# Side-chain changes in an antibody Fv against a DUF1330 domain-containing protein

The starting design is an antibody Fv directed at a DUF1330 domain-containing protein. How it sits on that target is uncertain: the prediction does not settle on a reliable arrangement, so we begin without contacts to reason from.

Target: MPAAYALAHLHGRSPHPDVIEYLERIQATLDPFHGRFLIHGDTLEVVEGEWPGSVVLIEFPGGMADAREWYASPAYQDILALRTDHTDGDVILADGVGPGYDPLERAEKLRSADPTGYAR

Starting Fv: VH: EVQLVQSGAEVKKPGESLKISCKGSGYFFAVQWIGWVRQMPGKGLEWMGMIFPLNSKTYYSEKFKVQVTISADKSISTAYLQWSSLKASDTAMYYCARRRYARPKAFDYWGQGTLVTVSS VL: DIVMTQTPLSLSVTPGQPASISCRSSQSLVGKSNRHGLHWYLQKPGQSPQLLIYEASKRASGVPDRFSGSGSGTDFTLKISRVEAEDVGVYYCMQSKGDINTFGQGTKVEIK

Folding the sequences together gives this model.
Amino acid sequence: MPAAYALAHLHGRSPHPDVIEYLERIQATLDPFHGRFLIHGDTLEVVEGEWPGSVVLIEFPGGMADAREWYASPAYQDILALRTDHTDGDVILADGVGPGYDPLERAEKLRSADPTGYAR
Amino acid sequence: EVQLVQSGAEVKKPGESLKISCKGSGYFFAVQWIGWVRQMPGKGLEWMGMIFPLNSKTYYSEKFKVQVTISADKSISTAYLQWSSLKASDTAMYYCARRRYARPKAFDYWGQGTLVTVSS
Amino acid sequence: DIVMTQTPLSLSVTPGQPASISCRSSQSLVGKSNRHGLHWYLQKPGQSPQLLIYEASKRASGVPDRFSGSGSGTDFTLKISRVEAEDVGVYYCMQSKGDINTFGQGTKVEIK
Repeated sequence: MPAAYALAHLHGRSPHPDVIEYLERIQATLDPFHGRFLIHGDTLEVVEGEWPGSVVLIEFPGGMADAREWYASPAYQDILALRTDHTDGDVILADGVGPGYDPLERAEKLRSADPTGYAR
Repeated sequence: EVQLVQSGAEVKKPGESLKISCKGSGYFFAVQWIGWVRQMPGKGLEWMGMIFPLNSKTYYSEKFKVQVTISADKSISTAYLQWSSLKASDTAMYYCARRRYARPKAFDYWGQGTLVTVSS
Repeated sequence: DIVMTQTPLSLSVTPGQPASISCRSSQSLVGKSNRHGLHWYLQKPGQSPQLLIYEASKRASGVPDRFSGSGSGTDFTLKISRVEAEDVGVYYCMQSKGDINTFGQGTKVEIK
């Protein structure tokens, strides 16, 4: 089962007391689902396009079910507005790939799905 | 891709019960609001209420609070609008729409509508 | 419930000319996070409503830049810089300041 991820693009970083409380409480909401921060900060380099603000990446080794159950959990829902009322940005949940994933797998799938017969 | 697909048109008599459905796909259904909007023939849009499928928290317009029941079954990604006893004045087009939990708190995707005709 | 009042209720516009629609709320729509809980929708003939402008001034995905929204507090305006035939329909403002939402009466835009 591949891991899943919560990825956030956050901006409008006003230091509101509610946001501080959110930060103090969020890990406790993640622990039952084995969620762990991989990226949590403002240090990034924009190599193409624009990325105003920061990025957060949280890993759920148990997969998408754990990520969804975390987001839907009473513990996380209780603190959600502390962030959403004071912070702009987007949050997604996404499936990871397994160890040893090779991008050629996607290329082969795209070729096999080609109804025109271009794929071999 | 986000889609909301509603149940088909209904022709009913006064006094009959009715339950119409709205099935969401392409997103985490349980954590976004589903709103119901009435449009009487030749008239404007009226917000009836909304439900948060995760916990079934429901808000109603005062006008509709005792006239309809809004419910959801998150296990099949479906919201419902229900009458226990239809009236001829319930003849209208009924839309479901997704309202994002946060940013924006606006109805960004709409169902195709369910025409309900109530006549004696 | 917050009352939303649109003016005018009907507009006839020559193609290529500007149009302006006003929406007024009975209460300020500035929410807890200082966001404007005011949105605009277009319902084209025979279609479901579609989101046009959100949070007073932000265009939804795919909406042409001839549409713009402005205003704050209780007074909001939708402008179409040059009306095209495809812009025909009924325009609605809607408030989402709290948990109860309300639409304006709608403004029918026609081409003459």

All structures here are predicted, and every outcome comes from comparing computed interfaces rather than from measurement. HC and LC mark the binder's heavy and light chains, each numbered sequentially rather than by an antibody scheme. Each variant is made from, and compared with, the best design so far, which I call the parent sequence.

## HC Y101->W

HC Y101 lies in CDR-H3, with no assignable partner on the target. When introduced into this binder, tryptophan is predicted to impair binding. It keeps the aromatic character and adds bulk, but the complex stays too uncertain to show why that hurts.

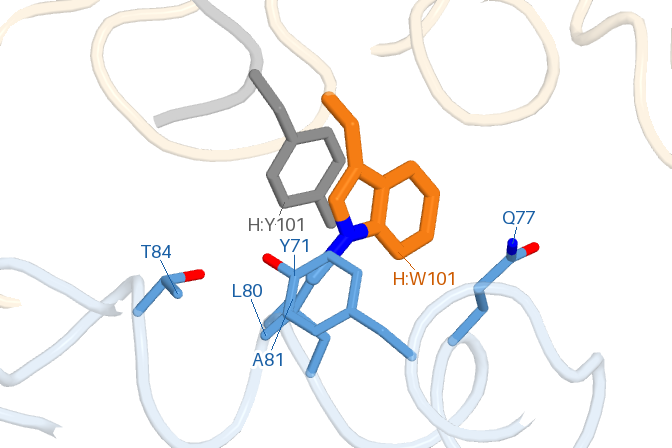
HC Y101->W, with the old side chain in gray, the new one in orange, and target Y71, Q77, L80, A81 and T84 in blue. These views use one predicted model apiece and draw its polar contacts as dashes; only those that persist from model to model count as bonds in the text.

## HC Y27->W

The same exchange at HC Y27, a CDR-H1 residue whose contacts are also unknown, probably impairs binding, going by the prediction. The Fv still has no dependable placement, so I cannot separate an effect on the loop from one at the interface.

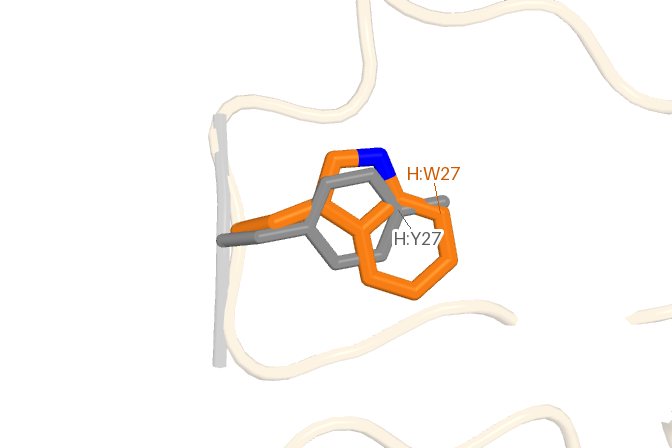
HC Y27->W, with no target residue near enough to be drawn.

## HC F28->N

Next door, HC F28, likewise without defined contacts, trades its hydrophobic ring for a small polar amide. This mutation within CDR-H1 disfavors predicted binding. Losing nonpolar surface may be the cost, though there is no reliable pose to check that against.

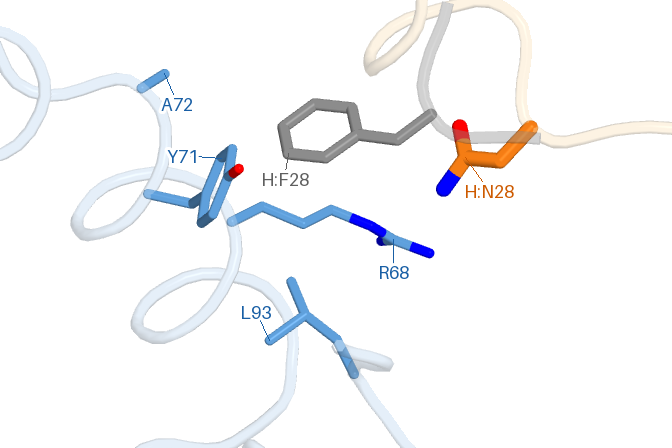
HC F28->N, shown with target R68, Y71, A72 and L93.

## HC F52->L

HC F52 belongs to CDR-H2, and its partners are undetermined. If leucine replaces it, binding is expected to go down. The docking remains unresolved, but since leucine is also hydrophobic, the ring's size or flatness may matter.

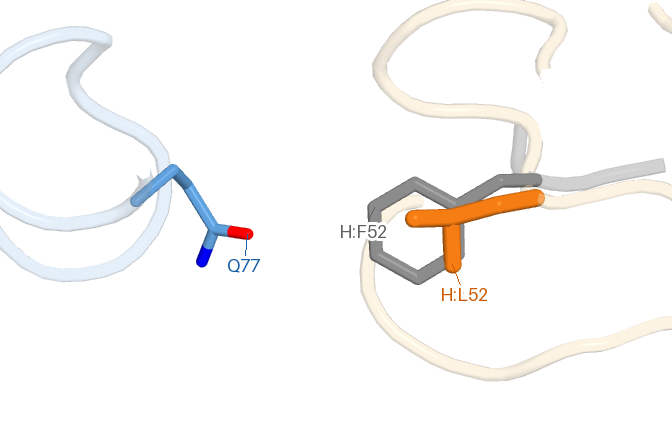
HC F52->L, shown with target Q77.

## HC L54->Y

Also in CDR-H2, HC L54 has no contacts we can trust. The variant with a larger, aromatic tyrosine here is predicted to show weaker binding than the parent sequence. Its placement is uncertain too, leaving the loss unexplained.

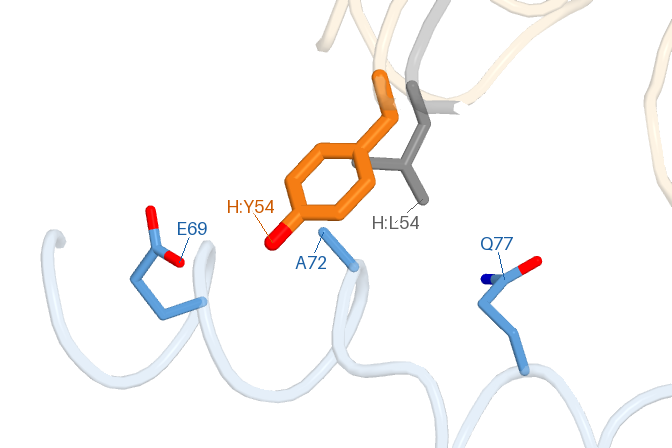
HC L54->Y, shown with target E69, A72 and Q77.

## HC F28->M

Back at HC F28, still without assigned partners, methionine offers a flexible hydrophobic chain. The computed verdict: likely a poorer binder than the parent sequence. No clear pose emerges, but this result and the asparagine one suggest that the ring supplies something beyond hydrophobicity alone.

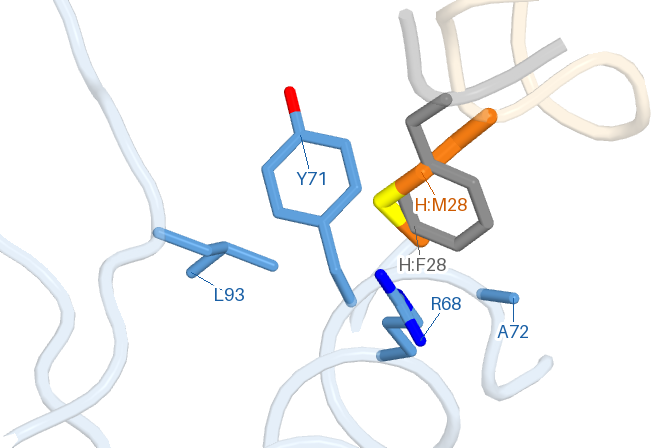
HC F28->M, shown with target R68, Y71, A72 and L93.

## LC S33->M

LC S33 is a small polar residue in CDR-L1, with no established contacts. Introducing methionine improves predicted binding, and this variant becomes the parent sequence.

The Fv now takes up a credible pose, with LC M33 resting against target R13, H86 and T87. A long, adaptable nonpolar side chain can plausibly span these two stretches of the target where serine falls short, which may help fix the orientation of the whole Fv.

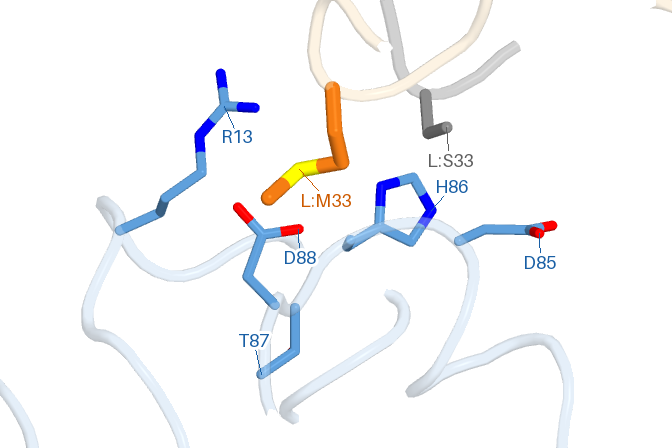
LC S33->M, shown with target R13, D85, H86, T87 and D88.

## HC F28->V

In the new parent sequence, HC F28 lies against target R68, Y71 and L93. Shortening it to valine is expected to impair binding severely, and the complex loses its defined arrangement. A phenyl ring suits a surface made of an arginine, a tyrosine and a leucine; a short, branched side chain presumably cannot cover it.

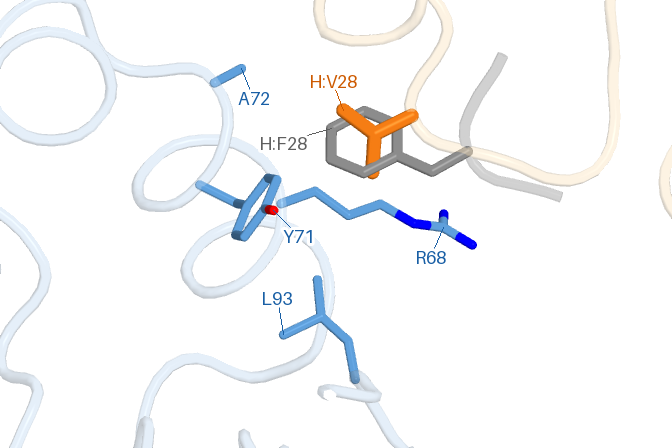
HC F28->V, shown with target R68, Y71, A72 and L93.

## HC L54->N

HC L54 now touches target A72 and Q77, in a helical region. Asparagine at this CDR-H2 position favors binding in the prediction, and it is carried forward alongside LC M33.

HC N54 gives up target Q77, but stays against target A72 and hydrogen-bonds to its backbone. HC V31 also comes into contact with that alanine. The likely advantage is a directional polar interaction from a side chain of roughly leucine's shape.

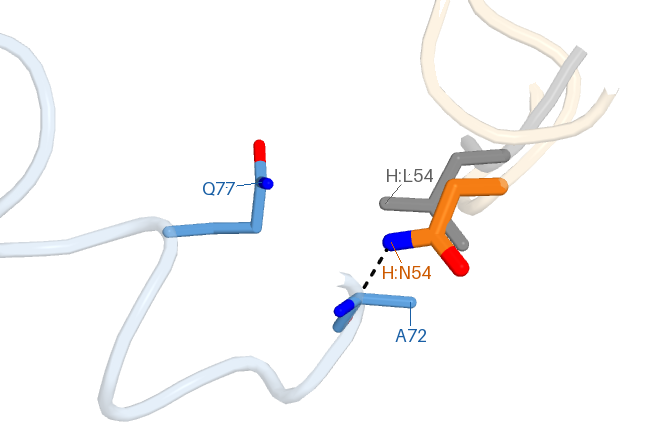
HC L54->N, shown with target A72 and Q77.

## HC N54->Y

If tyrosine replaces HC N54, the residue bonded to the backbone of target A72, predicted binding drops sharply. The Fv can no longer be placed with confidence. Tyrosine has now lost to both leucine and asparagine here, so I suspect excess bulk, compounded this time by removal of the hydrogen-bonding amide.

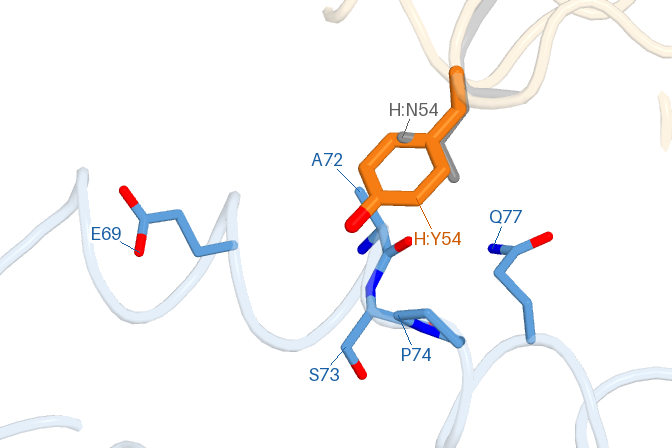
HC N54->Y laid onto the pose of the parent sequence, with target E69, A72, S73, P74 and Q77.

## HC F28->R

Here arginine replaces the ring that HC F28 presents to target R68, Y71 and L93. This variant is expected to bind far more weakly than the parent sequence, and its docking becomes unreliable. A positive charge beside target R68 may be unwelcome, although the feature common to all the replacements at this position is loss of the ring.

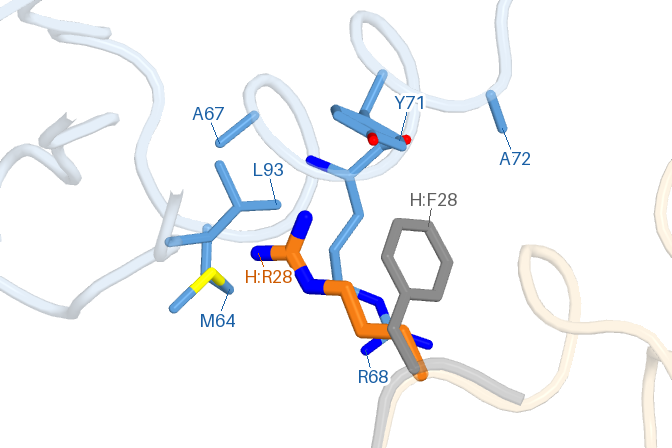
HC F28->R laid onto the pose of the parent sequence, with target M64, A67, R68, Y71, A72 and L93.

## LC K32->R

LC K32, in CDR-L1, leans on target D85 and forms a salt bridge with it. With arginine in its place, the prediction is for a poorer binder than the parent sequence. LC R32 keeps both the packing and the salt bridge, so the contacts do not explain the difference.

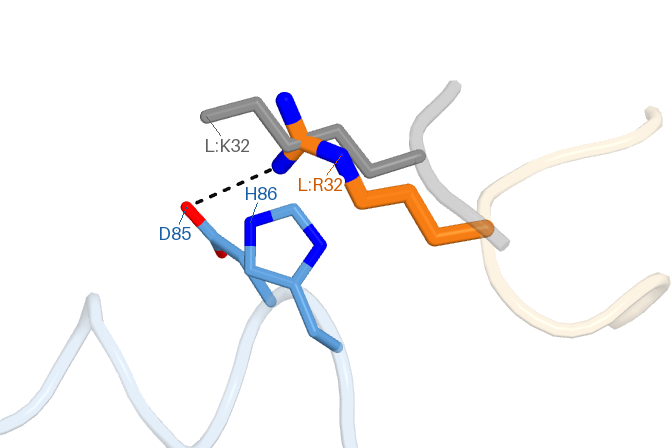
LC K32->R, shown with target D85 and H86.

## HC Y101->K

HC Y101 sits against target L80 in the current pose. When lysine is introduced here, it has essentially no effect on modelled binding, and the parent sequence keeps its tyrosine.

HC K101 still meets target L80, presumably through its methylene groups, while HC R103 loses a salt bridge to target D90. An aromatic ring seems unnecessary at position 101, and the earlier tryptophan result may reflect a limit on width.

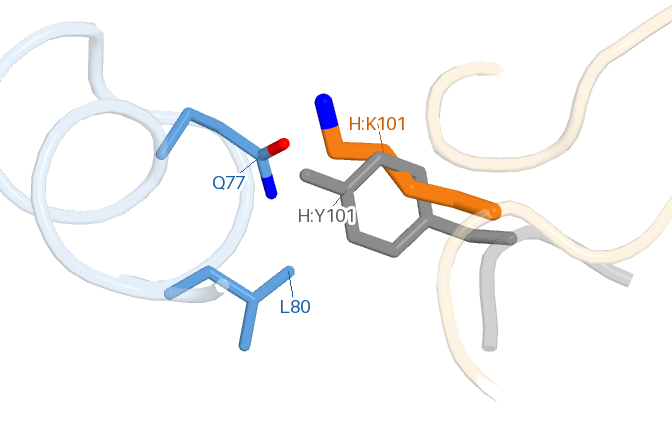
HC Y101->K, shown with target Q77 and L80.

## HC V31->I

HC V31, in CDR-H1, contacts target Y71 and A72. Isoleucine, one carbon larger, probably impairs binding according to the calculation. HC I31 touches the same residues, but HC F28 loses contact with target Y71. The extra bulk may nudge that important ring away from part of its seat.

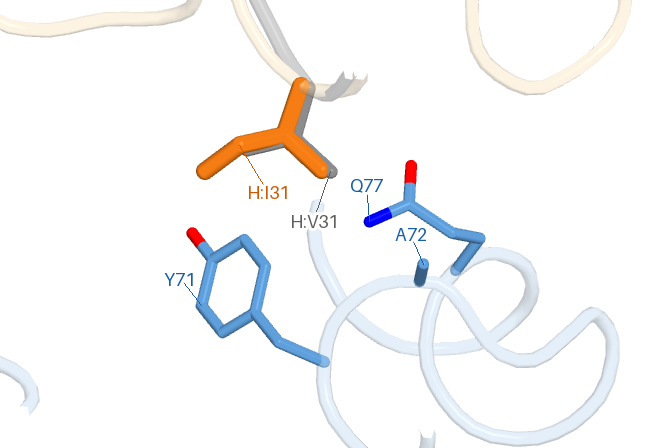
HC V31->I, shown with target Y71, A72 and Q77.

## LC R35->H

From CDR-L1, LC R35 hydrogen-bonds to the backbone of target T84 and T87 and forms a salt bridge with target D88. Histidine at this position favors predicted binding, and the mutation is kept.

LC H35 lies against target D88 and hydrogen-bonds to it, while HC R103 takes over the backbone bonds to target T84 and T87. LC M33 also gains contact with target D88. In exchange, HC A102 leaves target T84, and HC R103 loses its packing against target D88 and its salt bridge to target D90. My reading is that two arginines were competing for one polar site, and the shorter, mostly neutral histidine lets HC R103 settle into it.

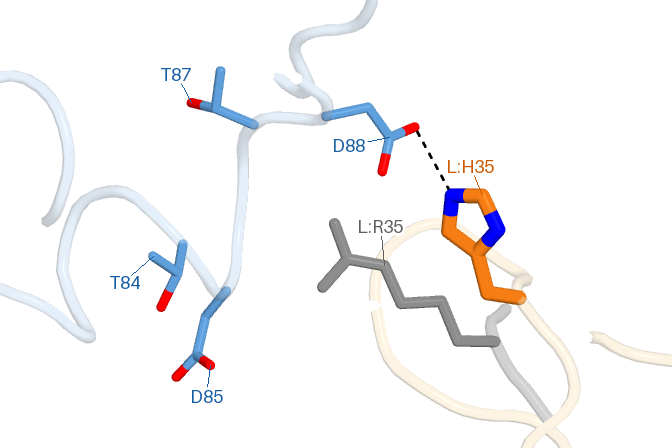
LC R35->H, shown with target T84, D85, T87 and D88.

## The resulting design and what the target wants

The best design overall carries HC L54->N / LC S33->M / LC R35->H. It is predicted to bind far better than the starting Fv, with moderate confidence in the modelled interface.

Final Fv: VH: EVQLVQSGAEVKKPGESLKISCKGSGYFFAVQWIGWVRQMPGKGLEWMGMIFPNNSKTYYSEKFKVQVTISADKSISTAYLQWSSLKASDTAMYYCARRRYARPKAFDYWGQGTLVTVSS VL: DIVMTQTPLSLSVTPGQPASISCRSSQSLVGKMNHHGLHWYLQKPGQSPQLLIYEASKRASGVPDRFSGSGSGTDFTLKISRVEAEDVGVYYCMQSKGDINTFGQGTKVEIK

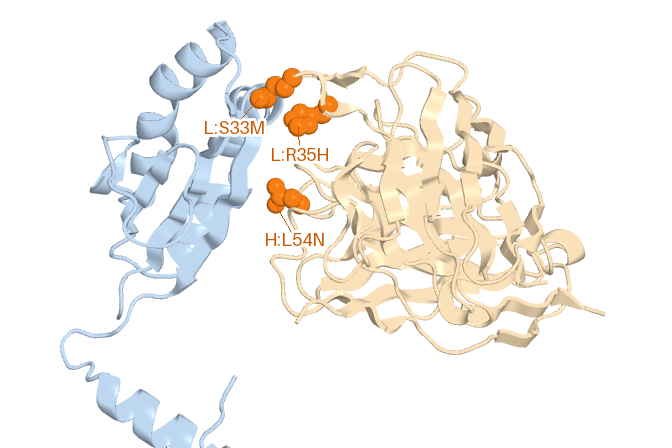
The whole final complex, with the target in pale blue, the binder in pale orange, and the side chains that differ from the start as orange spheres.

Along the target's helical surface, the predictions favor closely fitted heavy-chain side chains. Phenylalanine at HC 28 covers target R68, Y71 and L93, and is preferred to asparagine, methionine, valine and arginine. Around target A72, compact residues do best: valine at HC 31, and an asparagine that can bond to the backbone at HC 54. Phenylalanine is favored over leucine at HC 52, against target Q77. HC 101 is more tolerant, with either tyrosine or lysine supplying nonpolar contact to target L80.

Around target T84 to D88, the predictions favor polar partners beside one long hydrophobic side chain. Methionine at LC 33 reaches from target G12 and R13 across to H86, T87 and D88. Lysine at LC 32 pairs with target D85, and histidine at LC 35 bonds to target D88. HC R103 bonds to the backbone of target T84, D85 and T87 and forms a salt bridge with target D88, though no variant tests it directly.

The changes to avoid, by these predictions, are removing the ring at HC 28 or 52, adding bulk at HC 27, 31, 54 or 101, and choosing arginine at LC 32 or 35 simply because an aspartate lies opposite.